# Designing a minibinder against a MogA/MoaB family protein

The target is a MogA/MoaB family molybdenum cofactor biosynthesis protein from Euryarchaeota.

Target sequence: MSSEEHKKGARKNLKYGIITVSTSRYNNSSSKINVPEQVDDLSGEILWKKVEGGGGKVVFYKIIPDDVGKIKDTLEDALGNNIDVILINGGTGLSKKDLTIETVEKMYEKKIDGFGEIFRYISFKDIGSPAILSRASGGVIGEKVIFAIPGSPKAAGLAMDELILKEAGHIVKHLEEN

Starting minibinder: QSELQRIAMQLMRQIQEYFRQYEESDDPEEQRELERKMEQLYDELFEVMGEFAEEQGGGPDDPVSVFFIAQLDLNQ

All structures and binding effects described here were computed, not measured.

## The central helices

Predicted binding for the F46Q/D73E mutant was weaker than for the reference, meaning the best design so far, here the starting one. The binder's Phe46 had packed against the target's Ile118 and Tyr121, while Asp73 hydrogen-bonded to the target's His174. The mutant could not be docked reliably. Trading a ring for a polar amide may have cost hydrophobic packing, though the longer acid at 73 could also have contributed.

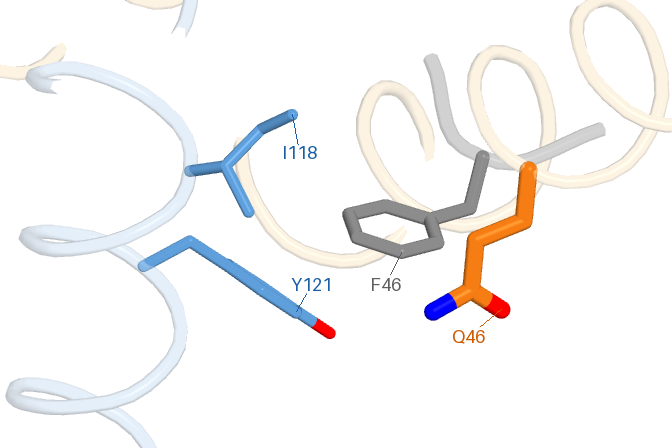
F46Q beside the target's Ile118 and Tyr121, with the old side chain in gray, the new one in orange and target residues in blue. Throughout, dashed lines are the polar contacts of just the one model drawn; the text follows the consensus of the predictions, so the two can differ.

The binder carrying M12L/E39M far outperformed the reference in modelled binding. Leu12 lay against the target's Gly114 and Glu117, as methionine had. Met39 kept the contact with the target's Phe124 but gave up glutamate's salt bridge to Lys125. A nonpolar chain may suit that aromatic neighbor, and leucine has less flexibility to lose on binding, but their effects were not separated. This mutant became the reference.

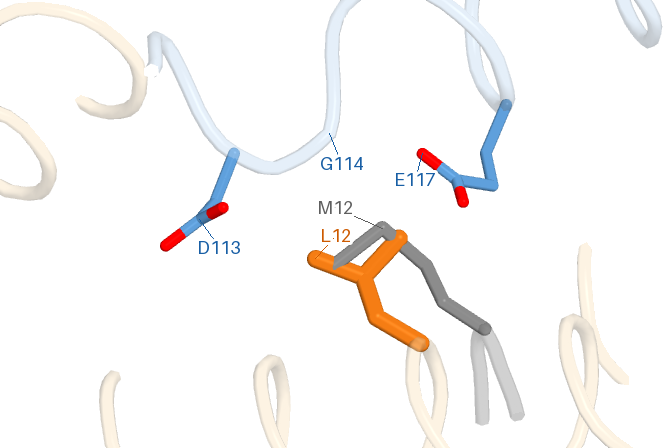
M12L near the target's Asp113, Gly114 and Glu117.

## The loop and the flanking contacts

G58L/D62L, in the binder's loop, weakened predicted binding. Leu58 kept glycine's backbone hydrogen bond to the target's Met1 and added packing there, while Leu62 touched the target's His6 as aspartate had. Helix 3 gained contacts, but the binder's Glu23 and Glu35 lost theirs with the target's Leu94 and Ile132. Replacing a flexible glycine and a loop aspartate may have shifted how the binder sat.

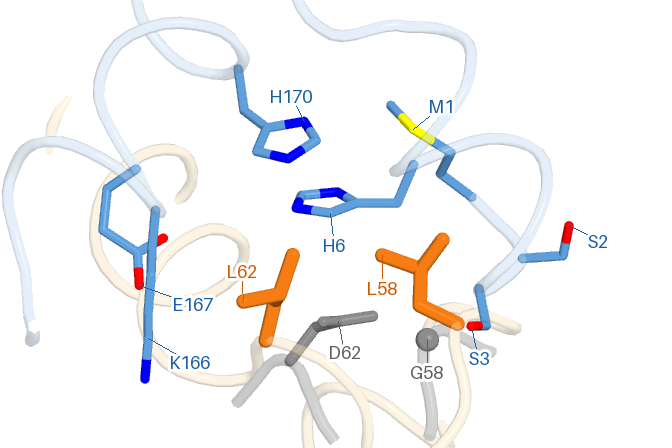
G58L/D62L with nearby target residues, including Met1, His6 and Glu167.

With F19W/S65Y, binding would probably be severely compromised. The binder's Phe19 had rested on the target's Arg120, Ile132 and Arg135, and Ser65 had hydrogen-bonded to the target's His6 and Glu167. No trustworthy complex emerged for the mutant. Both side chains grew, so crowding at either site was plausible.

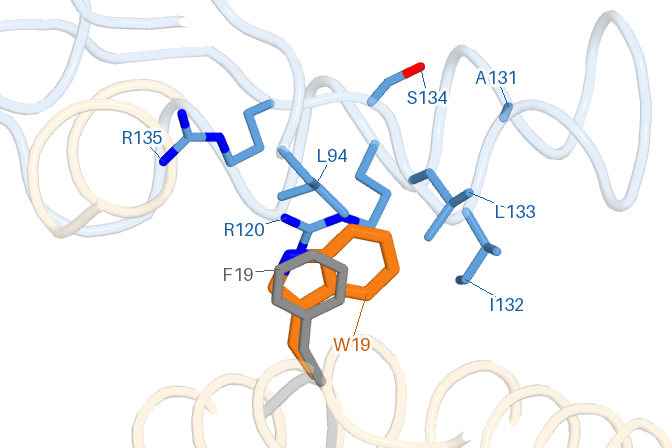
F19W laid onto the earlier design's pose, among target residues including Arg120, Ile132 and Arg135.

Computed binding for V64H/S65Y was far below the reference. Where valine had only grazed the target's Leu163 and Glu167, His64 packed on both and hydrogen-bonded to Glu167. Tyr65 lay against the target's Glu167 and His170, but traded serine's bonds to His6 and Glu167 for a backbone bond to Glu167. Both mutants containing Tyr65 had fared badly, suggesting that a small hydroxyl suited this spot better than a ring.

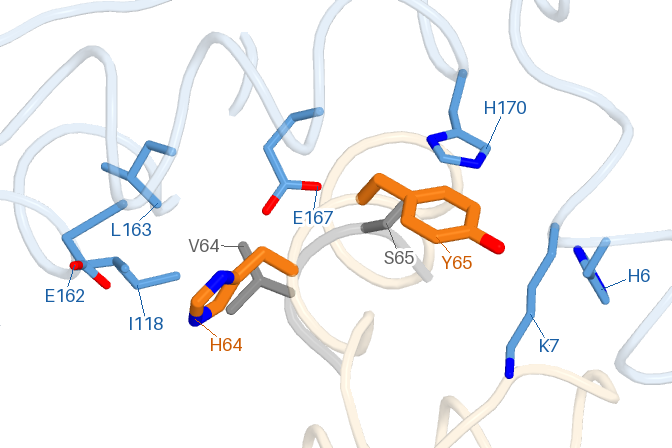
V64H/S65Y with target residues including His6, Leu163, Glu167 and His170.

The E35L/D62L mutant fell far short of the reference in predicted binding and had no dependable pose. The binder's Glu35 had lain along the target's Phe124, Ser129 and Ile132 and hydrogen-bonded to Ser129, which a leucine side chain cannot do. The binder's Asp62, which had touched His6, was replaced too, so the cause remained shared or uncertain.

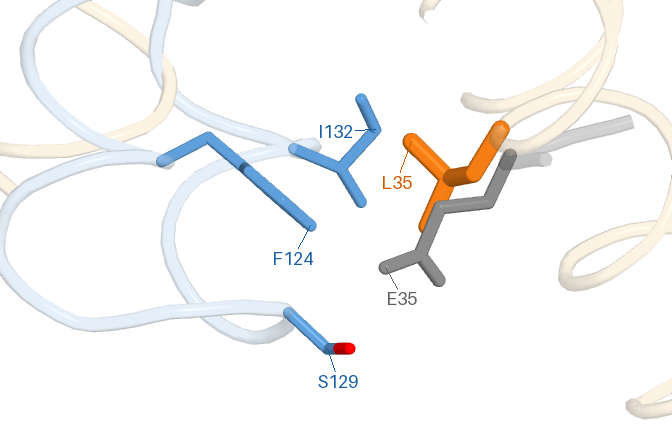
E35L laid onto the earlier design's pose, beside the target's Phe124, Ser129 and Ile132.

D62Q/D73L sharply weakened modelled binding. Gln62 made no lasting contact where aspartate had touched the target's His6. Leu73 still reached the target's His174, but packing replaced the hydrogen bond. Short acids may suit both histidines, whose rings can donate hydrogen bonds.

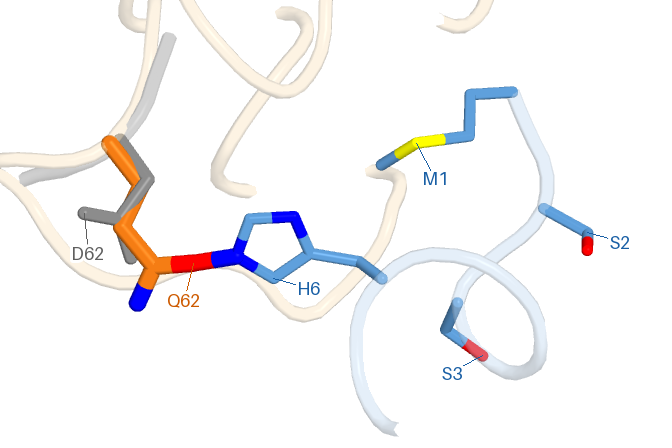
D62Q near the target's Met1, Ser2, Ser3 and His6.

## Helix 2 and the target's hydrophobic patches

Introducing Y42F/G59D would be expected to improve binding. Phe42 packed on the target's Glu117 and Tyr121 as tyrosine had, without the hydrogen bond to Glu117's backbone, so the ring seemed sufficient. Asp59 made no consistent contact where glycine had brushed the target's Met1. Elsewhere, the binder's Glu23 gained a salt bridge to the target's Arg120, and Ser65 reached the target's His170. Either substitution could have helped, and both were carried into the new reference.

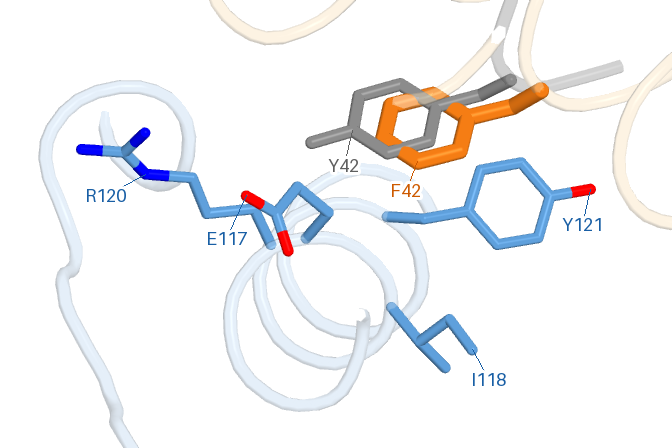
Y42F beside the target's Glu117, Ile118, Arg120 and Tyr121.

Predicted binding for F67Y/L72E was much weaker than for the reference, and its placement was uncertain. The binder's Phe67 had only skimmed the target's Asp113, but Leu72 had packed against the target's Ile112 and Val140, with a backbone hydrogen bond to Lys110. Putting a charge on that nonpolar patch seemed the likelier problem.

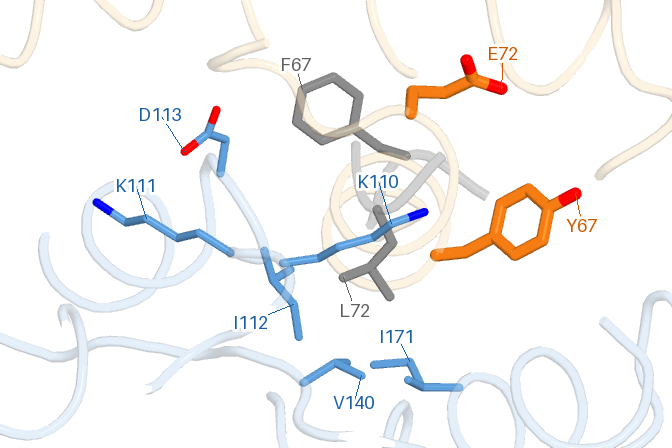
F67Y/L72E laid onto the earlier design's pose, near target residues including Ile112, Asp113 and Val140.

The binder with E35L/F68L underperformed the reference in modelled binding. Leu35 retained packing on the target's Phe124 and Ile132 but lost the bond to Ser129. Leu68 still touched the target's Ile112, Gly114 and Phe115, yet missed Ile118 and Glu167, suggesting that it filled the site less fully than phenylalanine. The salt bridge from the binder's Glu23 also disappeared.

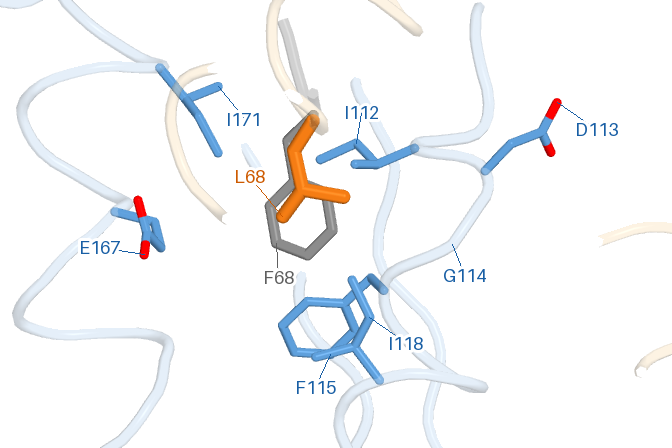
F68L among target residues including Ile112, Phe115, Ile118 and Glu167.

E35D alone weakened predicted binding. Aspartate kept the charge but, one methylene shorter, lost steady contact with the target's Phe124, Ser129 and Ile132. A new contact between the binder's Phe19 and the target's Leu133 did not compensate. Together with the leucine mutants, this suggested that position 35 needed both reach and a polar tip.

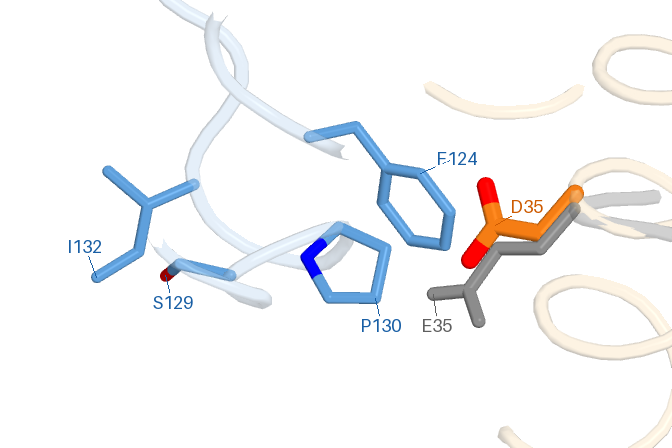
E35D near the target's Phe124, Ser129, Pro130 and Ile132.

## Helix 1 and the target's strand edge

With L12F/L72I, binding would probably suffer greatly. Phe12 added the target's Ile118 to leucine's contacts. Ile72 kept the target's Ile112 and Val140 and added Ile171, but lost the backbone bond to Lys110. The binder's Asn75 gained hydrogen bonds, while Glu35 lost its bond to the target's Ser129. A bulkier residue at 12 or branching near the backbone at 72 may have displaced the helices, despite the added packing.

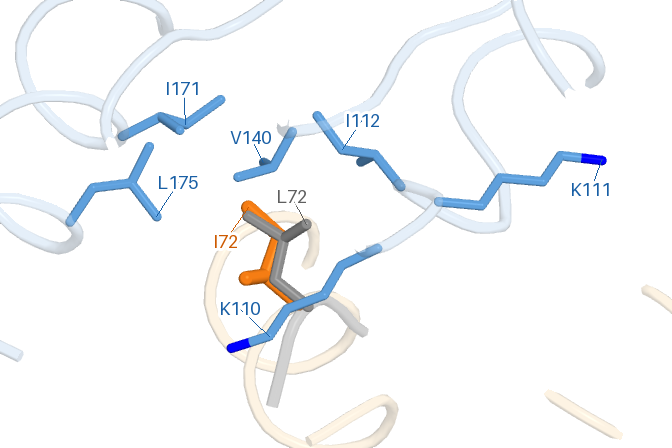
L72I with target residues including Lys110, Ile112, Val140 and Ile171.

Computed binding for Q10E was about level with the reference, which was retained. Neither glutamine nor glutamate at this binder position held a contact with the target, which may explain why the charge was tolerated. The binder's Glu35 lost its packing on the target's Phe124 at no evident cost.

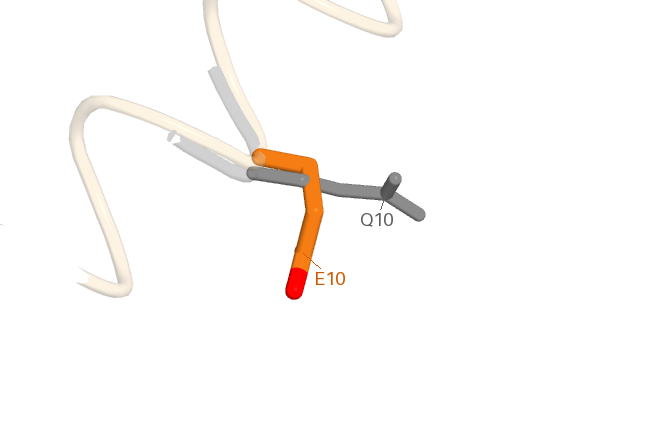
Q10E, with no target residue close enough to be drawn.

The D43N/L72H mutant did far worse than the reference in predicted binding. Asn43 hydrogen-bonded to the target's Tyr121, which aspartate had hardly touched. His72 packed on the target's Lys110 and Val140 but lost Ile112 and the backbone bond to Lys110. The binder's Glu23 salt bridge and Glu35 hydrogen bond went too. Charged, branched and now aromatic replacements at 72 had all accompanied large losses, pointing to a preference for leucine, although none was tested alone.

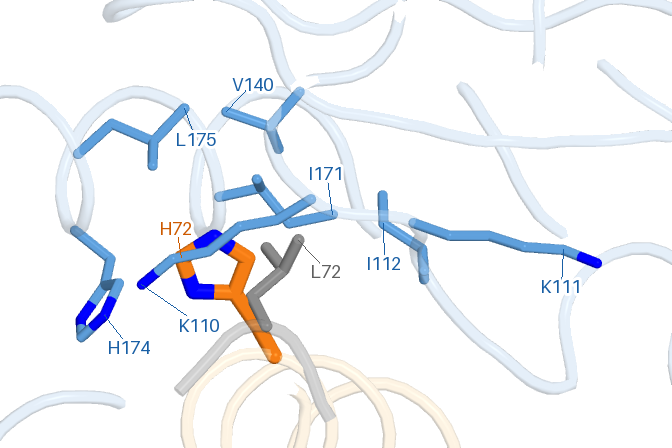
L72H near target residues including Lys110, Ile112 and Val140.

## The ends of helix 3 and the adjoining loop

P63K strengthened modelled binding, although neither proline nor lysine held a contact with the target. The binder's neighboring Asp62 now packed on the target's His6 and no longer sat close to the like-charged Glu167, while Ser65 lost contact with the target's His170. Removing the rigid proline or adding a positive charge may have eased that repulsion indirectly. This mutant became the reference.

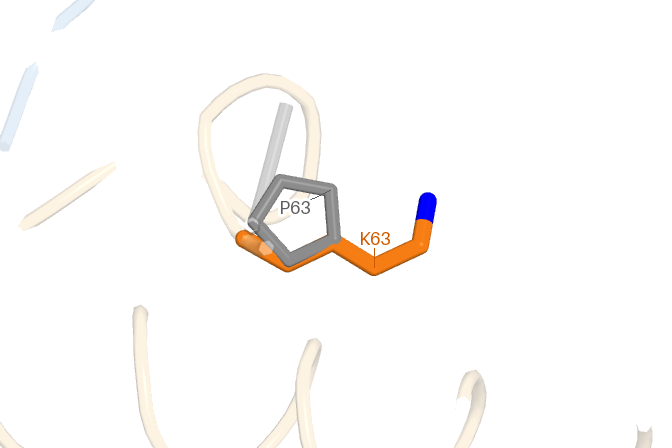
P63K, with no target residue near enough to be drawn.

Making D62L/S65F would be expected to impair binding severely. Leu62 stayed against the target's His6. Phe65 packed on the target's Met1, His6 and His170 but lost both of serine's hydrogen bonds to Glu167. The binder's Asp43 and Ile69 gained contacts, while Met9, Phe19 and Glu23 on helix 1 each lost one, as though the ring had tilted the binder.

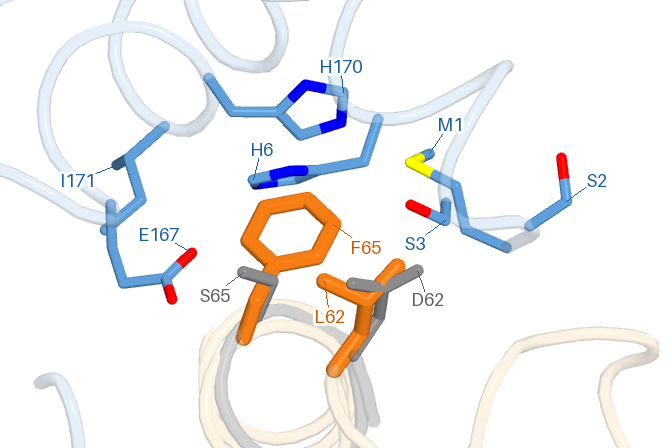
D62L/S65F with target residues including Met1, His6, Glu167 and His170.

Predicted binding for E35L/S65F was far lower than for the reference. Leu35 kept the target's Ile112-distant contact, Ile132, but lost the hydrogen bond to Ser129. Phe65 packed on the target's His6, Glu167 and His170, retaining only the backbone bond to Glu167. The binder's Phe68 also lost contact with the target's Gly114 and Leu163, consistent with a ring at 65 disturbing helix 3.

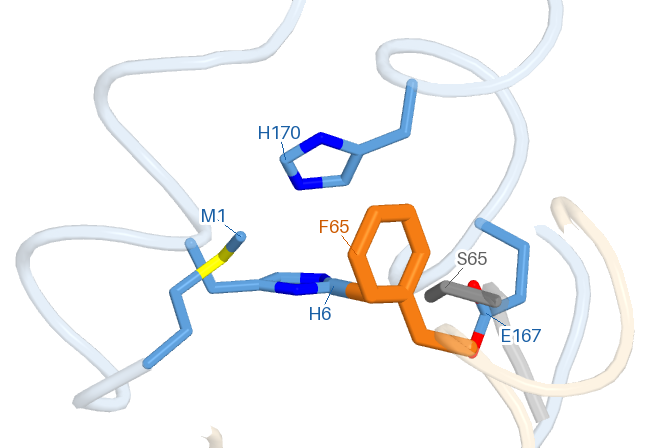
S65F beside the target's Met1, His6, Glu167 and His170.

The binder carrying D59E/Q76M underperformed the reference in computed binding. In the current reference, Asp59 formed a backbone hydrogen bond with the target's Met1, whereas Glu59 had no stable contact. Met76 packed on the target's Lys110 just as glutamine had. The lost loop contact might have mattered, but these small changes did not clearly explain the result.

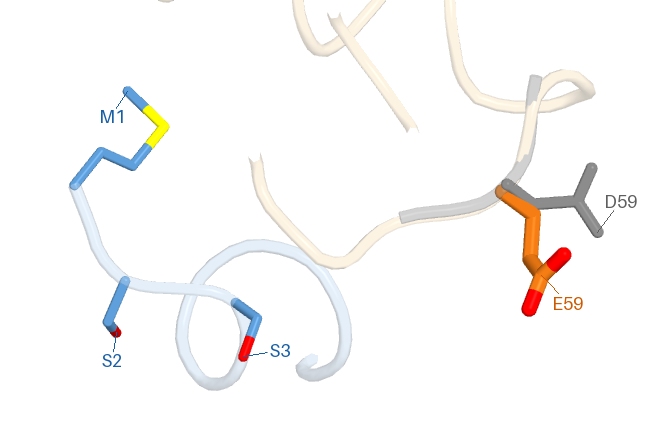
D59E near the target's Met1, Ser2 and Ser3.

## The whole interface

The best design carried M12L/E39M/Y42F/G59D/P63K. It was predicted to bind far better than the starting design, with a confidently modelled interface.

Final sequence: QSELQRIAMQLLRQIQEYFRQYEESDDPEEQRELERKMMQLFDELFEVMGEFAEEQGGDPDDKVSVFFIAQLDLNQ

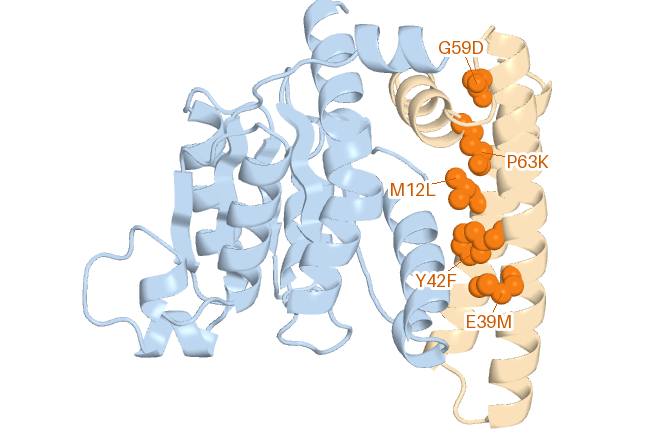
The final complex, with the target in pale blue, the binder in pale orange and side chains that differ from the start as orange spheres.

The predictions favored a nonpolar center made of well-fitting side chains. The binder's Phe68 covered the target's Ile112, Phe115, Ile118 and Leu163, with Leu72 beside it on Ile112 and Val140. The binder's Phe42, Phe46 and Met39 covered the target's Ile118, Tyr121 and Phe124 between them, and Leu12 lay over Gly114 and Glu117.

Around that center, they favored polar groups of the right length: Glu35 reaching the target's Ser129, a small Ser65 bonding to Glu167, Asp62 beside His6 and Asp73 bonding to His174. On helix 1, Gln16 bonded to the target's Glu117 and Glu23 paired with Arg120. Lysine was preferred to proline at binder position 63, apparently through an indirect effect.

The models argued against rings at binder position 65, a shorter or nonpolar residue at 35, a smaller one at 68, and replacing Leu72 or Asp62. Most of that evidence came from paired substitutions, so individual preferences remained inferences. Added local packing often came with lost contacts elsewhere, and the predictions favored keeping all three helices seated.